# Engineering an antibody against an Sm domain-containing protein

The target is an Sm domain-containing protein from Candidatus Lokiarchaeota.

Target sequence: MPPSHDPIATLGTSLGKQVIIKCKRHKTFTGILKSFNTHLNVLLEDVSYAFFERSTEEENAALIEKSENFDRIVLRGDSIVFIGLK

Starting antibody Fv, with heavy (HC) and light (LC) chains each numbered sequentially: VH: QVQLLESGGKLVKPGGSLRLSCAASGFTFSTYAMIWIRQAPGKGLEWISYINGSGSEIIYADSLMGRFTISRDNAKNSLYLQMNSLRTEDTAVYYCARGFPGSSDDSVMALGTEHWGQGTLVTVSS VL: DIVMTQSPLSLPVTPGEPASISCRSSQSLLNSFGLSSLEWYLQKPGQSPQLLIYLAKVRYSGVPDRFSGSGSGTDFTLKISRVEAEDAGVYYCMQTLEYPYTFGGGTKVEIK

The predicted pose of the binder on its target:
């Protein structure tokens, strides 16, 4: 069965639910999907953001996972790789 | 829950000085910008100053003419407004509000101006 | 500074009737995300302002659906479909596009 569908309509079924959004460069956002537009700019509430950062400023420093929390964000659609329900 | 509580408002004479404080709780204070907003009696709202989470970026409304200094102590979860050379037109309720949180990601527009304190009244009168 | 102009200044309303408040900015509030950086607040008597609408159109959590925001760029409207007694107070628009953030002059909504 081919999984052909309008991604905007599929995203609409996730409104009000907790979603996981994977972005470029190994960035991950988890939050409640509040709104989105046709450019896939996404409004999230109660957000957890996970990313990686060098442990020191040295070129070969190990990557350490970091997190930030936000009450509300707009996430740019062109950075999104994948959106899933949690 | 997010709480902001202003204190220090009182009656002062013109030309005097006063320091306001804002105690913050219920969030990671050091990651959020903070804002002072005032409202003269019977008048509208006026944004007066901003400080980012680290304290490295500070902005004032031009109307202050360098008389006010915003600062923060992230170890004490406290925001301050030092007011000097006070004038009668500085009479107002002063609110602290939580601004936008800091982010290192240009793909994110963080939002956050929904949390205001209850305000503290400053009266400048002879 | 971006000048925010609200109208009307005073709006007496019969309970159950609609209300409409206008806000105009001296320049476009469209941000780099293509969204308008405009918020609506209600200040009830004796209280600090409370957020109703952000990004011109998005209701803040817990705000009743009788409140709606519309407009883009420079012209914005807040509508209340059926005014209730608890809606009395002063409504402000505020732009958050650039510092200094600036407010409209306010619209006092009174229940007749």
């Amino acid at each position: 069965m081919p999984p052909s569908h309008d991604p905007i309509a599929t995203l609409g079924t996730s409104l009000g639910k907790q979603v996981i959004i994977k972005c470029k460069r190994h960035k991950t956002f988890t939050g409640i999907l509040k709104s989105f537009n046709t450019h896939l700019n996404v409004l999230l509430e109660d957000v957890s953001y996970a990313f990686f950062e060098r442990s020191t400023e040295e070129e070969n420093a190990a990557l350490i996972e970091k997190s930030e929390n936000f009450d509300r964000i707009v996430l740019r659609g062109d950075s999104i790789v994948f959106i899933g329900l949690k | 829950q997010v709480q902001l509580l202003e204190s220090g408002g009182k009656l002062v004479k013109p030309g005097g000085s006063l320091r306001l404080s804002c105690a913050a709780s219920g969030f990671t204070f050091s990651t959020y910008a903070m804002i002072w907003i005032r409202q003269a009696p019977g008048k509208g709202l006026e944004w007066i100053s901003y400080i980012n989470g680290s304290g490295s970026e500070i902005i004032y409304a031009d109307s202050l003419m360098g008389r006010f200094t915003i600062s923060r102590d992230n170890a004490k979860n406290s925001l301050y407004l030092q007011m000097n050379s006070l004038r009668t037109e500085d009479t107002a309720v002063y609110y602290c509000a939580r601004g936008f949180p800091g982010s290192s990601d240009d793909s994110v527009m963080a939002l956050g101006t929904e949390h205001w304190g209850q305000g503290t009244l400053v009266t400048v009168s002879s | 500074d971006i000048v925010m102009t609200q109208s009307p200044l005073s709006l007496p309303v019969t309970p159950g009737e609609p209300a409409s408040i206008s806000c105009r900015s001296s320049q476009s509030l469209l941000n780099s995300f293509g969204l308008s950086s405009l918020e609506w607040y209600l200040q009830k008597p004796g209280q600090s302002p409370q957020l109703l609408i952000y990004l011109a159109k998005v209701r803040y959590s817990g705000v009743p659906d009788r409140f709606s925001g519309s407009g883009s760029g420079t012209d914005f409207t807040l509508k209340i479909s059926r005014v209730e007694a608890e809606d009395a107070g002063v409504y402000y628009c505020m732009q958050t596009l650039e510092y200094p953030y600036t407010f409209g002059g306010g619209t006092k909504v009174e229940i007749k």

All structures and binding outcomes here are computed predictions, and none has been measured.

## Mutant 1

The first mutation puts tyrosine in place of LC Phe33, which rests against target Val74 and Arg76 (residues without HC or LC belong to the target). As long as it is included, the binder is predicted to underperform the running best, here the starting design. Tyrosine keeps these contacts and others appear elsewhere, so the contacts do not explain the loss.

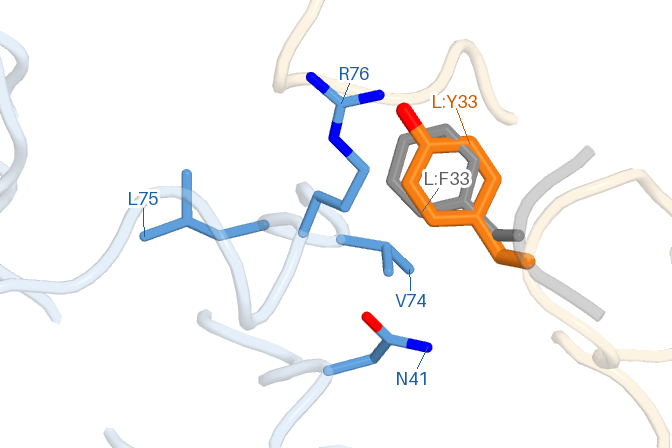
Tyrosine (orange) in place of LC Phe33 (gray), with target Asn41, Val74, Leu75 and Arg76 (blue). The close-ups each come from a single predicted structure, whose polar contacts are dashed; the text counts only contacts that most of the models share.

## Mutant 2

Histidine goes in place of HC Leu111, a CDR-H3 residue that packs against Arg72 and pairs with its backbone. Predicted affinity is far lower than for the running best. No reliable binding pose emerges, perhaps because a polar ring fits poorly at this close contact.

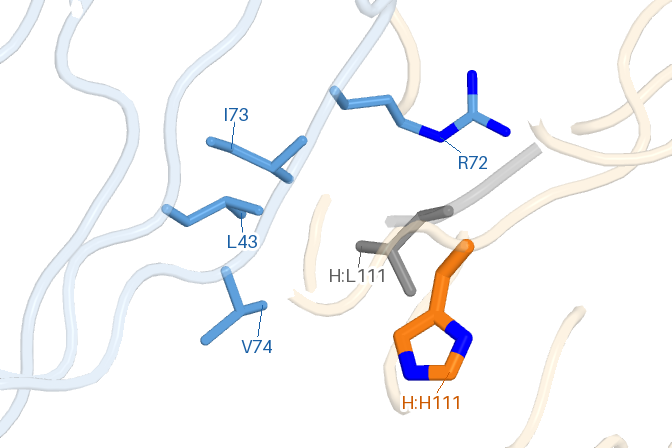
Histidine in place of HC Leu111, with target Leu43, Arg72, Ile73 and Val74.

## Mutant 3

Phenylalanine goes in place of HC Thr113, which only grazes Arg72. Under this mutation, interaction with the target is predicted to be favoured, and the mutant becomes the running best. The ring also just grazes Arg72, leaving the gain unexplained.

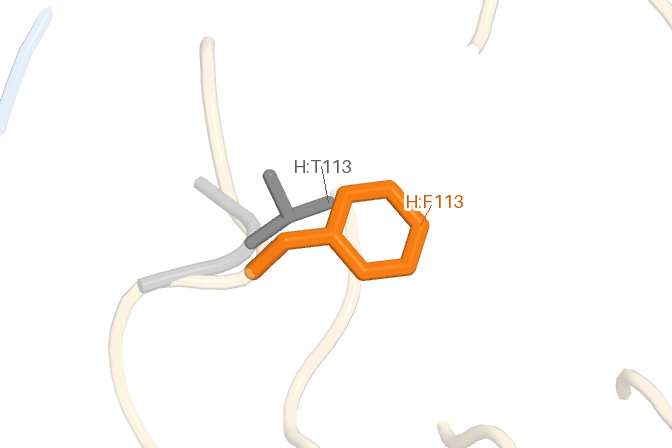
Phenylalanine in place of HC Thr113, with no target residue close enough to draw.

## Mutant 4

This mutant has histidine in place of HC Leu111, lysine in place of LC Arg59 and leucine in place of LC Tyr60. The original leucine and tyrosine lie against Arg72, while the arginine brushes Lys34. With all three included, the binder is expected to fall far below the running best. Its pose is uncertain, and the histidine, as in mutant 2, may be sufficient cause.

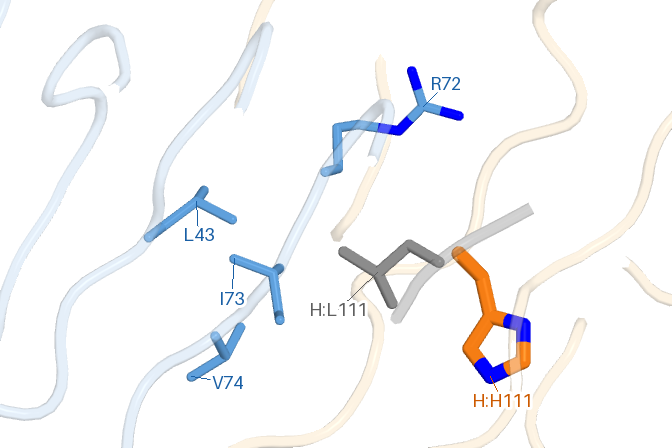
Histidine in place of HC Leu111, with target Leu43, Arg72, Ile73 and Val74.

## Mutant 5

Tyrosine again goes in place of LC Phe33, which covers Val74 and Arg76, now with HC Phe113 present. Computed affinity is far below that of the running best. The complex cannot be placed confidently, which suggests that the site tolerates an added hydroxyl poorly.

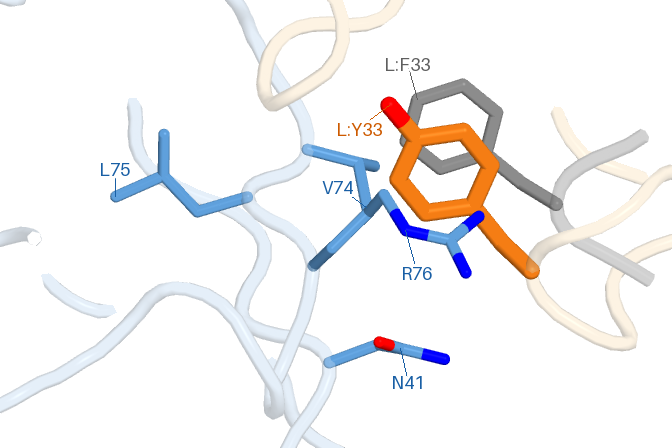
Tyrosine in place of LC Phe33, with target Asn41, Val74, Leu75 and Arg76.

## Mutant 6

Lysine goes in place of LC Arg59, which scarcely reaches Lys34. Under this mutation, modelled binding is essentially unaffected, and the running best stands. Lysine preserves both the positive charge and the marginal contact, so little probably changes.

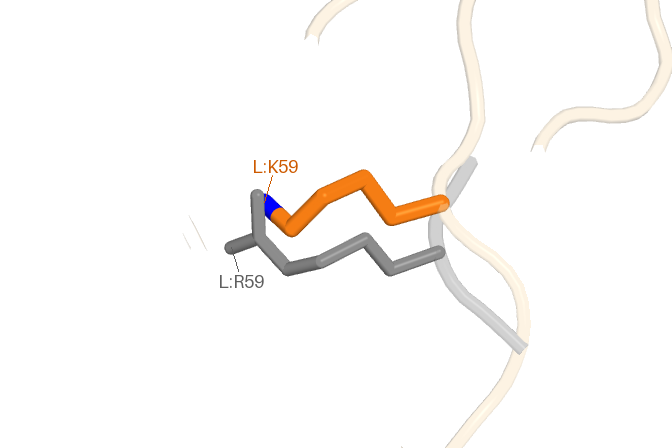
Lysine in place of LC Arg59, with no target residue close enough to draw.

## Mutant 7

Methionine goes in place of HC Pro101, which sits against Phe70. As long as it is included, the binder is predicted to trail the running best by a wide margin. No dependable pose is found. Proline restricts its backbone and may hold CDR-H3 in a shape that flexible methionine cannot maintain.

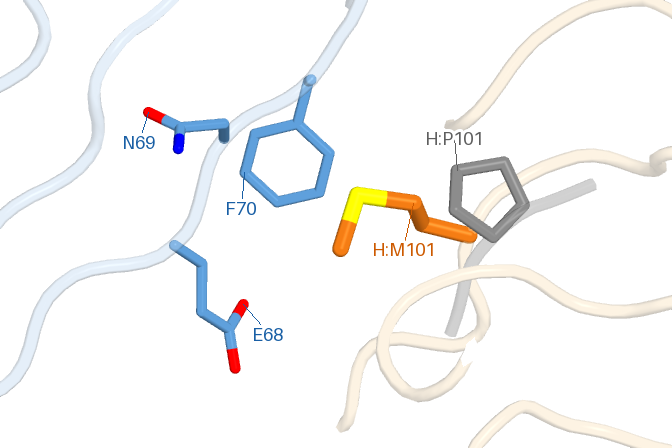
Methionine in place of HC Pro101, with target Glu68, Asn69 and Phe70.

## Mutant 8

Asparagine goes in place of HC Val108, which nestles against Phe29 and Ile73. Predicted affinity is much lower than for the running best. The pose is unresolved, plausibly because these hydrophobic side chains offer an amide no hydrogen-bonding partner.

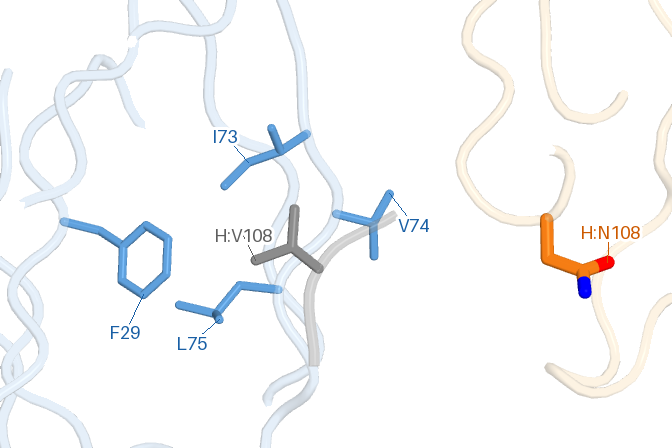
Asparagine in place of HC Val108, overlaid on the earlier pose, with target Phe29, Ile73, Val74 and Leu75.

## Mutant 9

This mutant has tyrosine in place of HC Leu111, glycine in place of LC Tyr54 and isoleucine in place of LC Leu55. HC Leu111 pairs with Arg72, and LC Leu55 skims Val74. The framework residue LC Tyr54 covers Leu43 and Arg72 and hydrogen-bonds to Glu45. Under these mutations, interaction is predicted to be disfavoured relative to the running best.

HC Tyr111 reaches Leu43, Arg72 and Val74 but loses the backbone bond, glycine makes no lasting contact, and isoleucine still skims Val74. The new packing may not repay the losses, although no single mutation can be blamed.

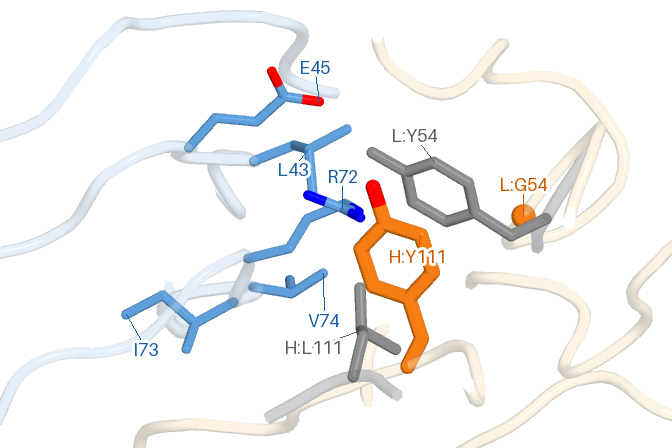
Tyrosine in place of HC Leu111 and glycine in place of LC Tyr54, with target Leu43, Glu45, Arg72 and Val74.

## Mutant 10

Proline goes in place of HC Met109, which contacts Val74 and pairs with its backbone. With proline included, the binder is expected to underperform the running best severely. No convincing pose forms, probably because proline lacks the amide hydrogen used in strand pairing.

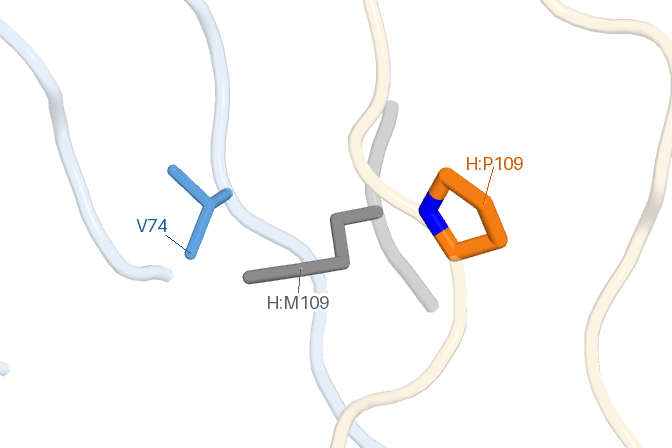
Proline in place of HC Met109, with target Val74.

## Mutant 11

Glutamate goes in place of LC Phe33, the ring over Val74 and Arg76. Modelled affinity is far below that of the running best, with no trustworthy pose. Although glutamate could in principle pair with Arg76, this result and the tyrosine mutants suggest a preference for a nonpolar ring.

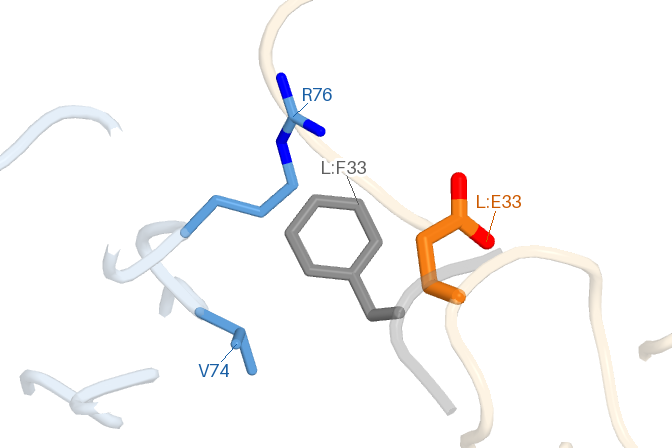
Glutamate in place of LC Phe33, overlaid on the earlier pose, with target Val74 and Arg76.

## Mutant 12

Histidine goes in place of HC Glu114, which forms a salt bridge with Arg72 but lies near the like-charged Asp71. Under this mutation, predicted interaction is strongly disfavoured relative to the running best. Histidine settles against Asp71 and gives up the bridge, which apparently matters more than relieving the repulsion.

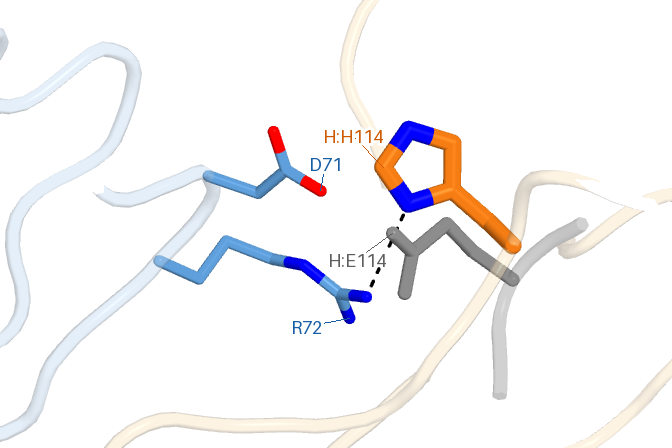
Histidine in place of HC Glu114, with target Asp71 and Arg72.

## Mutant 13

This mutant has tyrosine in place of HC Ser107, lysine in place of LC Arg59 and leucine in place of LC Tyr60. The old residues respectively pair with the Arg76 backbone, brush Lys34 and lean on Arg72. As long as all three are included, the binder is predicted to outbind the running best, which it replaces.

HC Tyr107 lies across Phe29, Tyr49, Phe70, Ile73 and Leu75. LC Lys59 makes a backbone hydrogen bond with Lys34, while LC Leu60 hardly meets the target. The pose shifts and the strand pairing slips by one residue, so HC Val108 now pairs with Val74 and HC Ala110 with Arg72. Filling the hydrophobic patch may help, but the tyrosine is not tested alone.

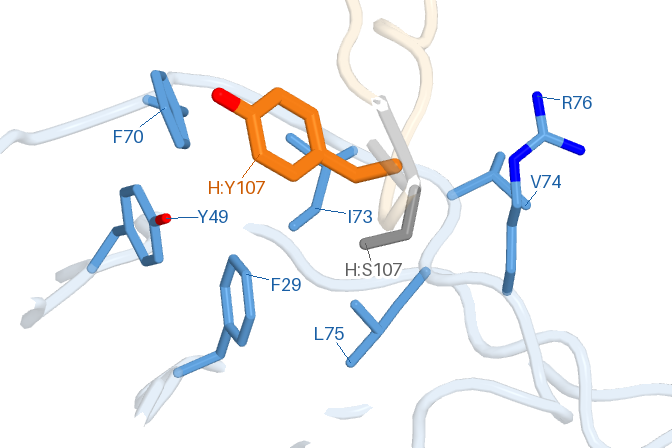
Tyrosine in place of HC Ser107, with target Phe29, Tyr49, Phe70, Ile73 and Leu75.

## Mutant 14

This mutant has asparagine in place of HC Arg98, tryptophan in place of HC Val108 and threonine in place of HC Met109. The old residues respectively form a salt bridge with Asp71, pair with Val74, and cover Phe70 and Ile73. Computed affinity is far lower than for the running best.

The salt bridge disappears, threonine takes over the Val74 pairing, and tryptophan enters the patch used by HC Tyr107, which loses Ile73. Both the missing charge and competition between the rings may contribute.

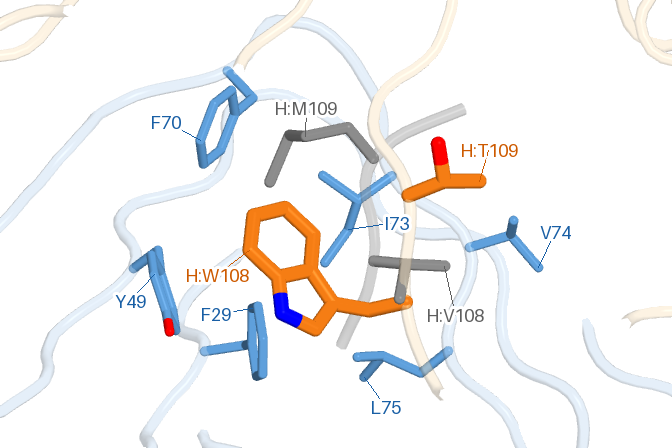
Tryptophan in place of HC Val108 and threonine in place of HC Met109, the old binder overlaid on the new pose, with target Phe29, Tyr49, Phe70, Ile73 and Val74.

## Mutant 15

Histidine again goes in place of HC Leu111, which now only grazes Arg72. Under this mutation, interaction is predicted to be favoured, and the mutant becomes the running best. Histidine makes equally little contact, so the gain has no evident source. Its tolerance, in contrast to mutants 2 and 4, probably reflects this position having left the paired strand.

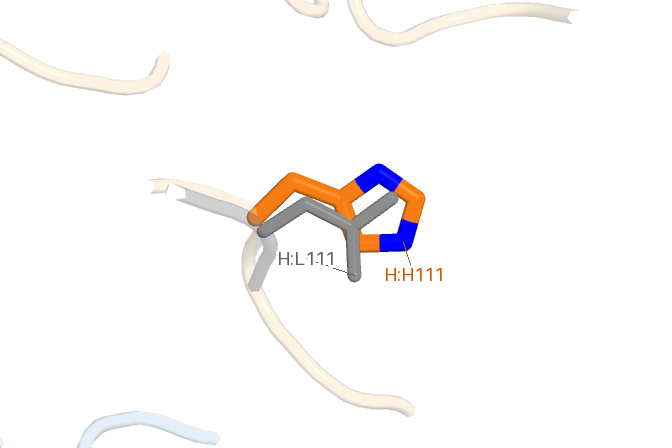
Histidine in place of HC Leu111, with no target residue close enough to draw.

## Mutant 16

This mutant has valine in place of HC Asp106, serine in place of HC Ala110 and alanine in place of LC Leu60. HC Asp106 forms a salt bridge with Lys27 and hydrogen-bonds to Ser79 and the Arg76 backbone. HC Ala110 pairs with Arg72, and LC Leu60 is peripheral. With these mutations included, the binder is expected to fall far short of the running best. No clear pose emerges. Losing the aspartate's polar contacts is a plausible cause, though not an isolated one.

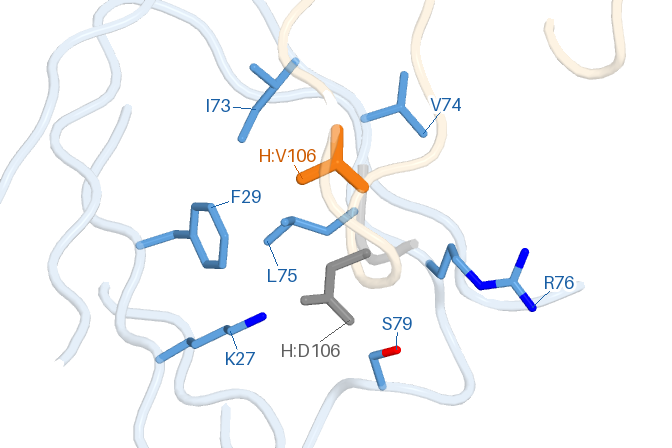
Valine in place of HC Asp106, with target Lys27, Phe29, Arg76 and Ser79.

## Mutant 17

Alanine goes in place of HC Gly112, whose backbone hydrogen-bonds to Arg72. Predicted affinity is much lower than for the running best. That bond is lost, along with one from HC Ala110 to Arg72 and bonds from LC Ser61 to Lys34 and Glu45. The loop may need a conformation that glycine adopts more easily.

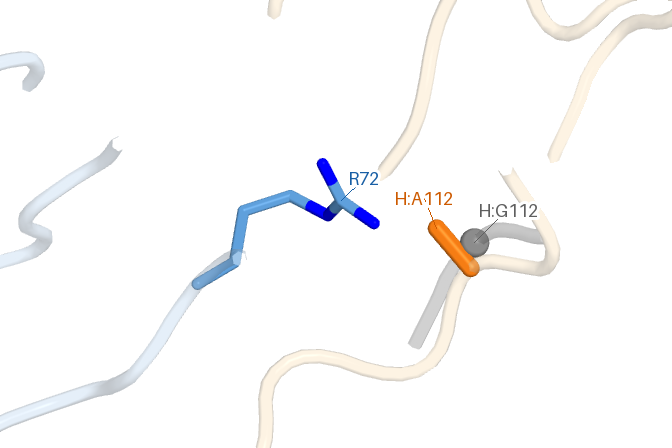
Alanine in place of HC Gly112, with target Arg72.

## Mutant 18

This mutant has aspartate in place of HC Tyr107, leucine in place of HC His111 and phenylalanine in place of LC Leu60. The tyrosine fills the hydrophobic patch, while the other two scarcely reach the target. Under these mutations, modelled interaction is strongly disfavoured relative to the running best.

Aspartate forms a salt bridge with Arg76, leucine and phenylalanine meet Arg72, and the pose shifts back toward the original pairing. These contacts seem not to compensate for removing the ring from the patch.

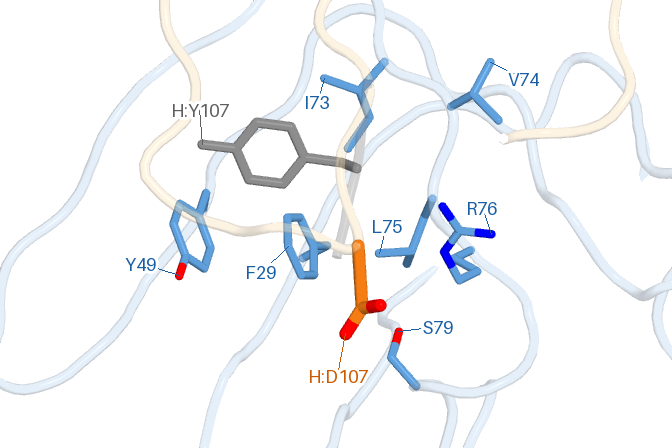
Aspartate in place of HC Tyr107, with target Phe29, Tyr49, Ile73, Arg76 and Ser79.

## The resulting design

Mutant 15 is the overall best, predicted to bind far better than the starting design. It carries HC Tyr107, HC His111, HC Phe113, LC Lys59 and LC Leu60.

Final sequence: VH: QVQLLESGGKLVKPGGSLRLSCAASGFTFSTYAMIWIRQAPGKGLEWISYINGSGSEIIYADSLMGRFTISRDNAKNSLYLQMNSLRTEDTAVYYCARGFPGSSDDYVMAHGFEHWGQGTLVTVSS VL: DIVMTQSPLSLPVTPGEPASISCRSSQSLLNSFGLSSLEWYLQKPGQSPQLLIYLAKVKLSGVPDRFSGSGSGTDFTLKISRVEAEDAGVYYCMQTLEYPYTFGGGTKVEIK

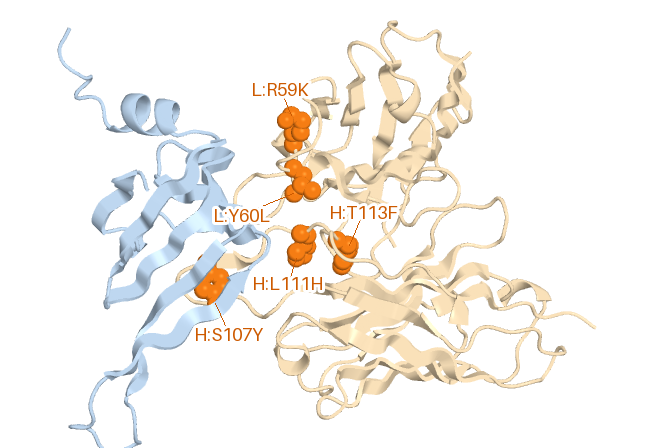
The final complex, with the target pale blue, the binder pale orange and side chains that differ from the start as orange spheres.

## What the target wants

The predictions favour a CDR-H3 whose backbone pairs with Arg76, Val74 and Arg72 through HC Asp106, HC Val108 and HC Ala110. An aromatic ring at HC 107 covers the patch around Phe29 and Ile73, while HC Pro101 and HC Met109 pack against Phe70. Complementary charges surround this core: HC Asp106 with Lys27, HC Arg98 with Asp71, and HC Glu114 with Arg72. LC Phe33 adds a nonpolar ring over Val74, and LC Tyr54 combines packing on Leu43 with a hydrogen bond to Glu45.

The predictions disfavour proline in the paired strand, polar groups at hydrophobic contacts, removal of those charged residues, and replacement of HC Pro101 or HC Gly112. They favour histidine at HC 111 only after the pairing has shifted, so a mutation rejected in one pose can deserve another test in the next.